How does a small protein grip a surface that is both oily and highly charged? The target is a flavodoxin-like fold domain-containing protein from an Acidimicrobiaceae bacterium, and its site sets tryptophans and other nonpolar side chains among several arginines. A binder has to cover the rings while leaving the charged groups either a partner or access to water. Every structure and binding effect described here is computed, not measured.

Target sequence: MRASTPPSSLAPSDFKSPTIQSRRSTSSTLEGLGYPPAVRFVVLHAHPQQDCLNVVLRDRVVETLERAGHDVQVVRLTQGESIDGVSVVGAQGLVLVYPTWWGGLPAPMLGWVQRELGAWIDGAADLATSPLRTVRHLVAVTTHGSTRWVNWLQGEPGRHLLGRSVARLCAPGTRLRWVALYGVDQRSPAEVSAFVDGAAAEVAPIAA

Starting minibinder, 77 residues: SFIDEVVDEIGDDDDDETREMKRDTRVALEFFLENGVEASKSEFKKYIRKHIGDLYIDFDIDYMYDYFREKYKKYAQ

Backbone model:
Amino acid sequence: MRASTPPSSLAPSDFKSPTIQSRRSTSSTLEGLGYPPAVRFVVLHAHPQQDCLNVVLRDRVVETLERAGHDVQVVRLTQGESIDGVSVVGAQGLVLVYPTWWGGLPAPMLGWVQRELGAWIDGAADLATSPLRTVRHLVAVTTHGSTRWVNWLQGEPGRHLLGRSVARLCAPGTRLRWVALYGVDQRSPAEVSAFVDGAAAEVAPIAA
Amino acid sequence: SFIDEVVDEIGDDDDDETREMKRDTRVALEFFLENGVEASKSEFKKYIRKHIGDLYIDFDIDYMYDYFREKYKKYAQ
């Protein structure tokens, strides 16, 4: 369990954290040399205890993005704790890796959405100030106990939250890439391995 | 009609996945219109495999049979 609440005193905005600012300073070295800025990804990972597939998916996604030359920050969201002041401001990619709970996001990830994005989702804040305004690549990598047909019939609330409400907060034209395994308990190890490879293939062509 | 009460028509703005799901759902509903509430799960599974192929695992097909049979039963009352 991360002790993930650093002192937050003078963040430049309500949606930024001083801790995240120091990491972005490291990435700016390439910009000073005339190269385009590195594409920065934030990978949000909800980790239920002992879910090895979710960890395998996270690690494969991170590995793939790093091999493509991207700057990747990984954030583990835990149930029942205040989330560290992780700033997504300036990120060009946002990847959510999680097991689906009750047709939607697990509680820590849903909490993150509500706390960090709620004002823009509700329309209370100007869309131009969205912390996701620079995000051009929005990806969900998720697993379901329920079947594809059942999820579709039940309304897919997590998919729609991300694909409609969250995507609208991203750069114009950004669409959710939905990478989902359904009926996970009914899949062979070969099918699970193919899904992991497919998730990597979805993020591999993303370019700056 | 029964089908239109359960699933919207395929719209021009639907993405490929939504079109696929709507088509597959309509196939499942057509089975009950053709065969009635007394048709067996085995007959349904054969029908799905014939018209859609092997896209869905047996768990999906079994669930869909129970779900759509109940929808049809209510419609036919």

Each mutant is made from the running best, initially this starting design, and is compared with it.

What happens with I57->W and M64->Q together? Binder I57 lies in a loop and grazes target R187, while binder M64, in helix 4, rests against target W149 and V150.

Result: Predicted affinity is about the same, and neither change is kept. W57 lies against target R187 and E191. Q64 keeps the contact with target W149, loses V150 and hydrogen-bonds to T147. Gains and losses may cancel, or both changes may matter little.

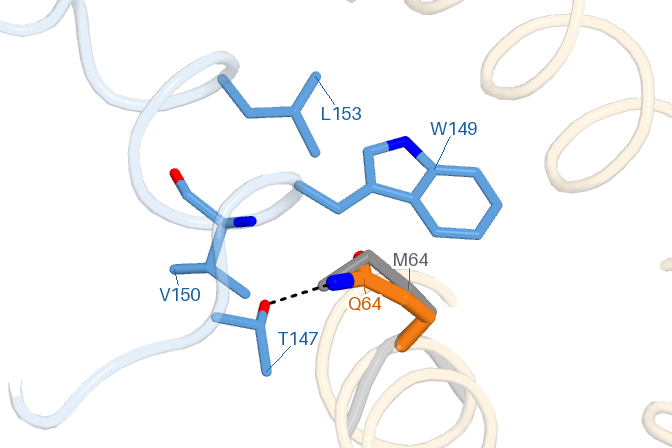
M64->Q near target T147, W149, V150 and L153, with the old binder laid onto the new pose; the old side chain is gray, the new one orange and the target residues blue. These views use one predicted model apiece and draw its polar contacts as dashes; the text goes by what most predictions agree on, which may be fewer bonds.

How does T25->S fare? Binder T25 sits in helix 2 and forms a hydrogen bond with target W149.

Result: The change is predicted to impair binding severely and is dropped. The mutant cannot be placed reliably on the target. Serine retains the hydroxyl but lacks threonine's methyl group, which suggests that this position needs enough bulk to hold its polar group in place.

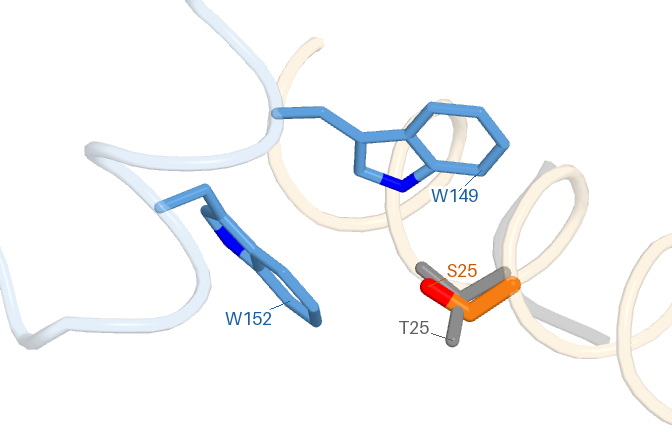
T25->S laid onto the earlier pose, beside target W149 and W152.

What about D60->N with Y63->V, both in helix 4? Binder D60 touches and hydrogen-bonds to target T147, and binder Y63 leans on target V150.

Result: Predicted affinity falls sharply, so the starting design stays. No dependable bound arrangement emerges. Removing the aspartate's charge may weaken its hydrogen bond, and valine may be too short to reach target V150, but the two effects cannot be separated.

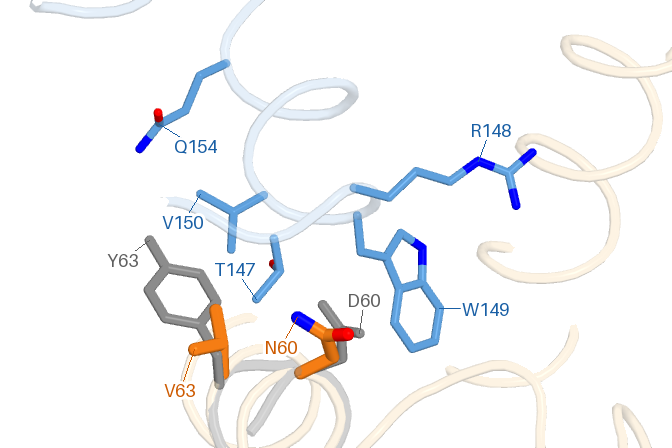
D60->N and Y63->V laid onto the earlier pose, with target T147, R148, W149 and V150.

What follows from I57->Y and Y67->L? The binder's loop residue I57 just reaches target R187, and its Y67, in helix 4, lies against target L153.

Result: Predicted binding is essentially unchanged, and the pair is not carried forward. Y57 presses against target R187 and hydrogen-bonds to it, while L67 only brushes target L153. A better loop contact may offset looser packing along the helix.

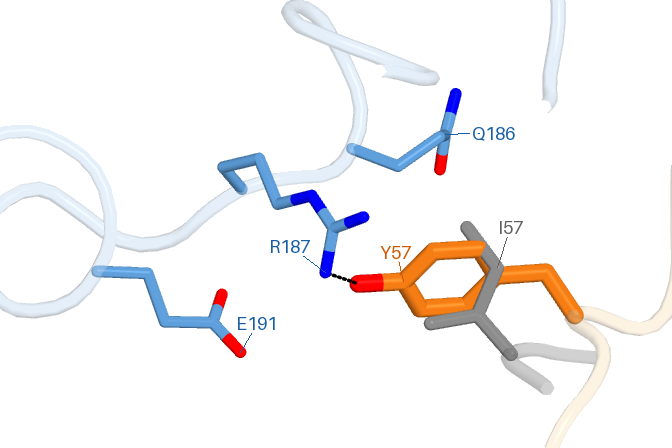
I57->Y beside target Q186, R187 and E191.

How do E17->D and M21->L in helix 2 affect the complex? Binder E17 forms salt bridges with target R148 and R159, and binder M21 nestles among target R148, W149 and W152.

Result: They are predicted to destabilize it greatly and are discarded. The mutant's position on the target is uncertain. Both changes preserve chemical class but shorten reach, and branched leucine may fit the tryptophans less well than flexible methionine. Either change could be responsible.

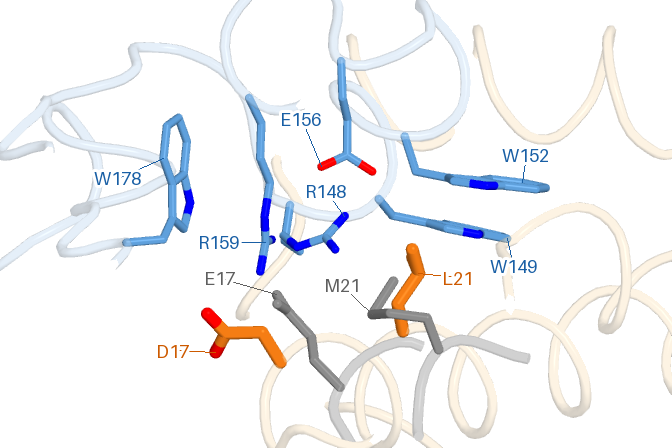
M21->L and E17->D with target R148, W149, W152 and R159.

What does A76->L do? Binder A76, near the end of helix 4, has no consistent contact with the target.

Result: Predicted affinity falls steeply, and alanine stays. The mutant has no well-defined placement, and the contacts do not explain the loss.

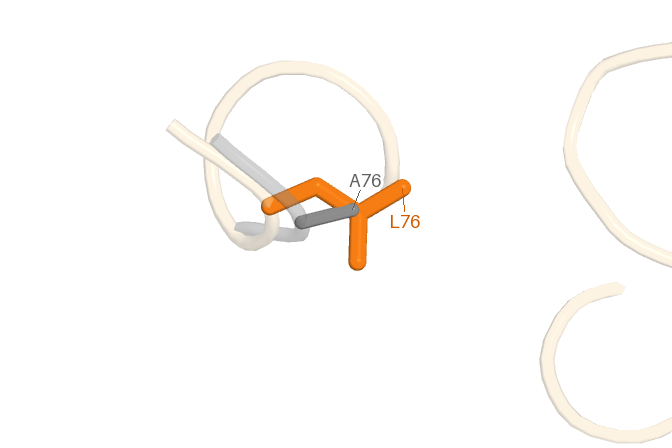
A76->L laid onto the earlier pose, with no target residue close enough to draw.

What comes of combining A28->T and M64->K? Binder A28 in helix 2 and M64 in helix 4 both touch target W149, and the methionine also meets target V150.

Result: This mutant is predicted to impair binding heavily and is set aside, with no trustworthy complex to inspect. Threonine may crowd the tryptophan, or lysine may bring an unpaired charge against it. Glutamine is tolerated at binder position 64 alongside I57->W, so polarity there is probably not the whole explanation.

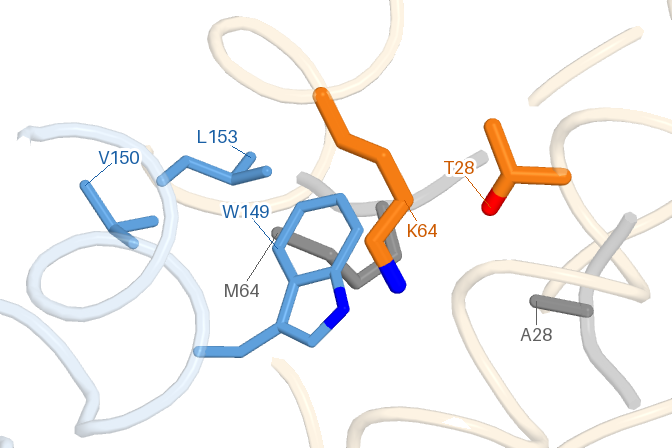
M64->K and A28->T around target W149, V150 and L153.

How does the binder respond to I48->T and Y67->T? Its I48, in helix 3, makes glancing contact with target W149, and its Y67 covers target L153.

Result: Predicted affinity falls, and neither change is kept. The new contacts cannot be assigned reliably. Leucine is tolerated at binder position 67 alongside I57->Y, so threonine may be too small or polar there, though losing I48 could also loosen the binder's own packing.

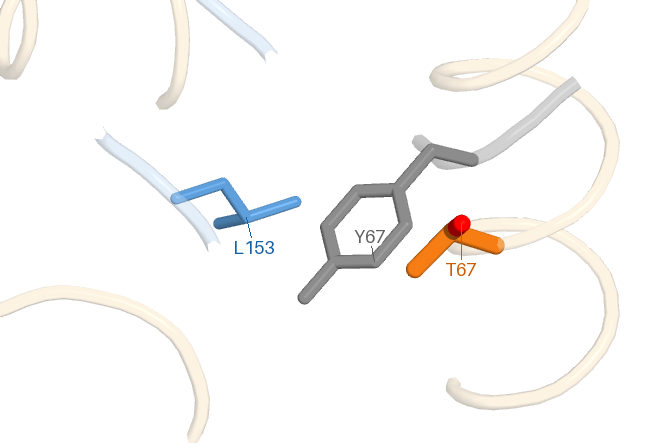
Y67->T beside target L153.

What if T25->F puts an aromatic ring where the binder's threonine hydrogen-bonds to target W149?

Result: The ring is predicted to destabilize the complex severely, and the starting design remains the running best. No clear binding geometry is found. Phenylalanine's side chain cannot supply the hydrogen bond and is probably too large for the space beside the target's tryptophans.

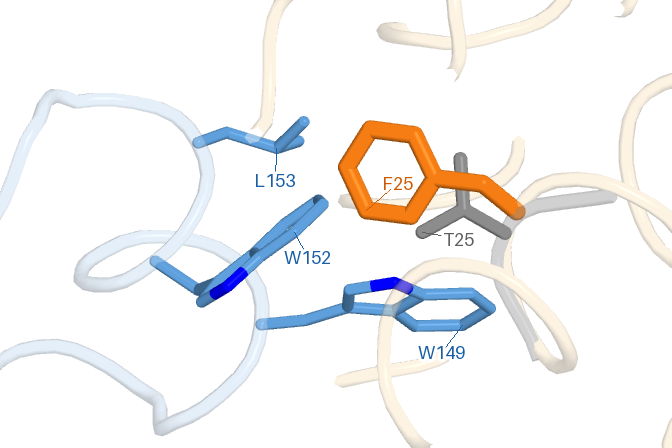
T25->F laid onto the earlier pose, with target W149, W152 and L153.

What is the effect of L55->F? Binder L55 is a loop residue without a regular partner on the target.

Result: Predicted affinity holds about level, and leucine is retained. F55 skims target R148, a contact that is probably too light to matter.

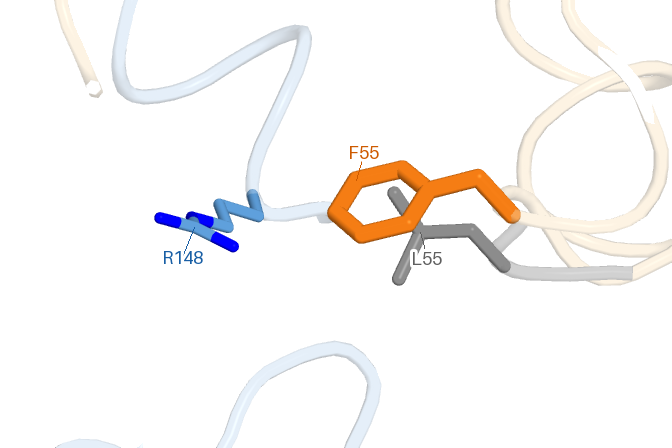
L55->F beside target R148.

How does D60->T fare on its own? The binder's aspartate, in helix 4, sits against target T147 and shares a hydrogen bond with it.

Result: A large fall in predicted affinity rules the change out. The mutant lacks a reliable bound structure, but this single change shows that the position matters. Threonine's neutral, branched side chain probably cannot reproduce the carboxylate's hydrogen bonding, a reading that also fits the loss in the mutant containing D60->N.

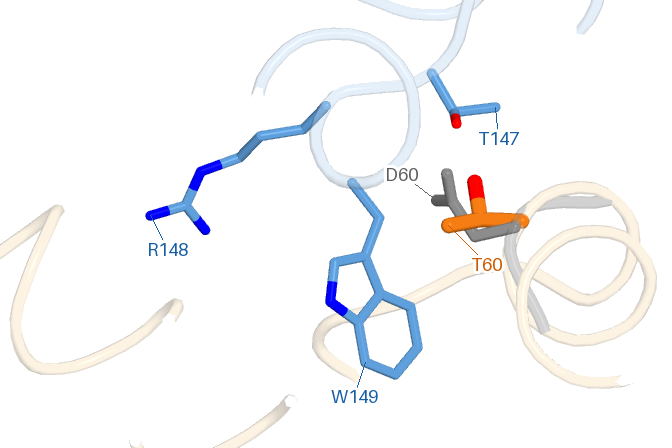
D60->T laid onto the earlier pose, with target T147, R148 and W149.

What about T25->N, which puts an amide in place of the binder hydroxyl that hydrogen-bonds to target W149?

Result: Asparagine is predicted to improve binding, and this mutant becomes the running best. N25 preserves the hydrogen bond while the surrounding contacts shift. Binder D15 takes over the salt bridge to target R159 from binder E17, which now simply rests against that arginine, and binder T18 meets target W152. Binder M64 and F68 lose contact with target V150 and L153, respectively. Given the serine and phenylalanine results, the position seems to suit a medium-sized polar group, and the amide may offer better geometry than threonine's hydroxyl.

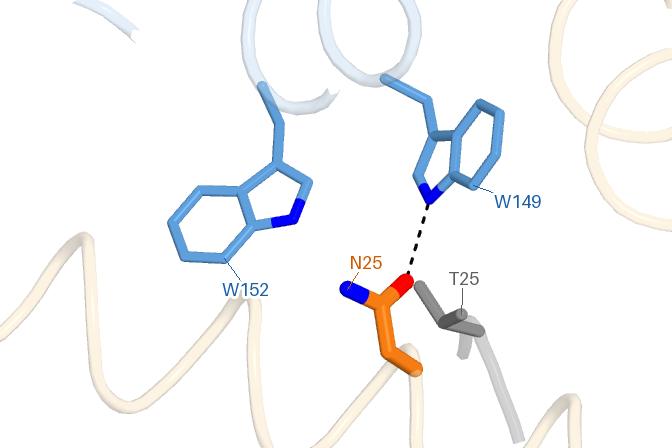
T25->N beside target W149 and W152.

With N25 in place, what do D15->Q and F59->Y do? The binder's loop residue D15 pairs with target R159, and its F59, in helix 4, contacts target T147.

Result: Together they are predicted to impair binding greatly, and both are dropped. How this mutant would sit on the target is unclear. Neutral glutamine cannot keep the salt bridge, and tyrosine's added hydroxyl may be awkward at the interface, but neither change is tested alone.

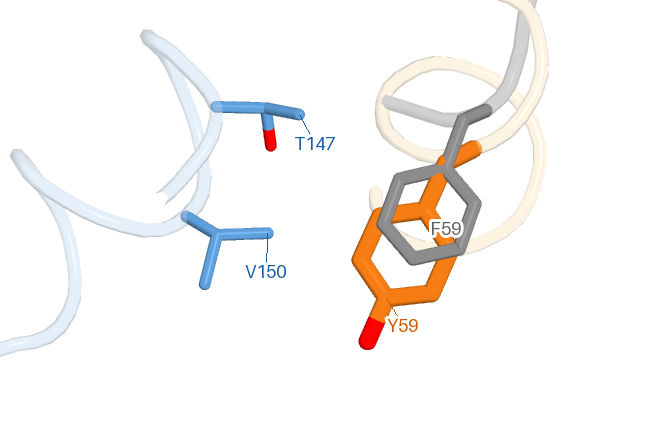
F59->Y near target T147 and V150.

What happens when T18->D accompanies F59->I? Binder T18, in helix 2, touches target W152 and hydrogen-bonds to target R159, while binder F59 lies against target T147.

Result: Predicted affinity rises, and both changes join N25 in the running best. D18 forms a salt bridge with target R159 and a hydrogen bond with target H160, and I59 settles against target Q186. D18 also comes near the negative charge of target E156, although a similar unfavorable approach by binder E17 disappears. Matching an acid to this basic patch plausibly helps, but the credit cannot be divided between the changes.

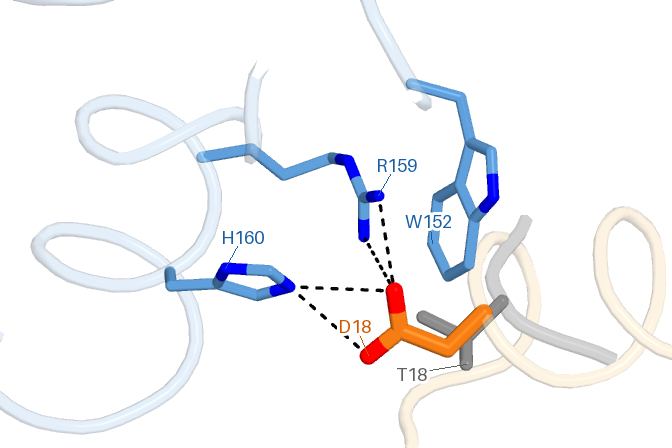
T18->D with target W152, R159 and H160.

How do D12->P and E17->I play out? Binder D12 is in a loop with no lasting target contact. Binder E17 makes a salt bridge with target R148 and lies against target R159 and W178.

Result: The pair is predicted to stabilize the complex and is carried into the running best. I17 gives up the salt bridge but stays against target R159 and W178, and P12 has no regular target contact either. With binder D18 supplying a negative charge next door, a nonpolar side chain may better suit the tryptophan ring and the arginine's hydrocarbon stem. Proline could also contribute by stiffening the loop.

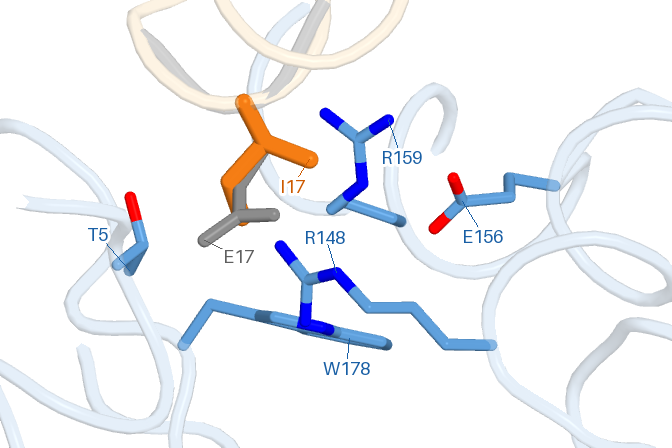
E17->I near target R148, E156, R159 and W178, with the old binder laid onto the new pose.

What does I59->K do? In the running best, binder I59 in helix 4 has only a faint contact with target Q186.

Result: Predicted affinity scarcely moves, and isoleucine stays. K59 lightly touches target T147 and Q186. The position probably lies at the rim of the interface, where lysine's charge can remain in water.

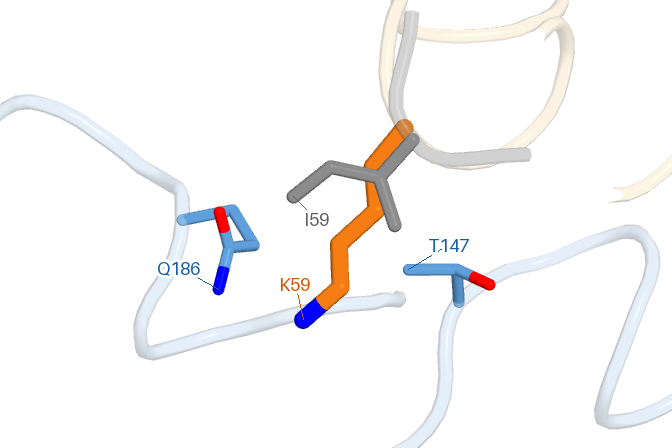
I59->K beside target T147 and Q186.

Which design comes out best overall? It carries D12->P, E17->I, T18->D, T25->N and F59->I. Its predicted affinity is far above that of the starting design, and its interface is modelled with confidence.

Final sequence: SFIDEVVDEIGPDDDDIDREMKRDNRVALEFFLENGVEASKSEFKKYIRKHIGDLYIDIDIDYMYDYFREKYKKYAQ

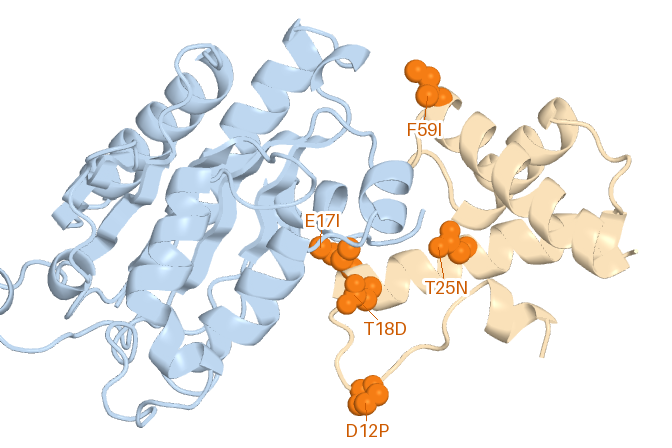
The whole final complex, with the target pale blue, the binder pale orange and the side chains that differ from the start shown as orange spheres.

What does this target want from a binder? The predictions favor a largely nonpolar cradle around target W149, formed by binder M21, Y56, Y63, M64, Y67 and F68 and extending to target V150, W152 and L153. Polar side chains at binder positions 25 and 60 complete it, and these have the clearest support from single changes. Position 25 does best with asparagine, which hydrogen-bonds to target W149 and touches W152. Position 60 favors aspartate, which hydrogen-bonds to target T147 and to the backbone of R148 and W149.

Beside the cradle, the predictions favor acids facing the basic patch. Binder D15 pairs with target R159, and binder D18 with target R159, R164 and H160. Binder position 17 can be nonpolar, lying against target R159 and W178. These preferences are less certain because they come from paired changes. Binder positions 55, 57 and 59 appear more forgiving.

The predictions argue against serine or phenylalanine at binder position 25, threonine at 60 and, for unexplained reasons, leucine at 76. Paired changes also suggest caution about neutralizing binder D15 or D60, replacing M21 or A28 with a branched side chain, putting a small residue at 63 or 67, or placing a positive charge at 64 against the target's W149.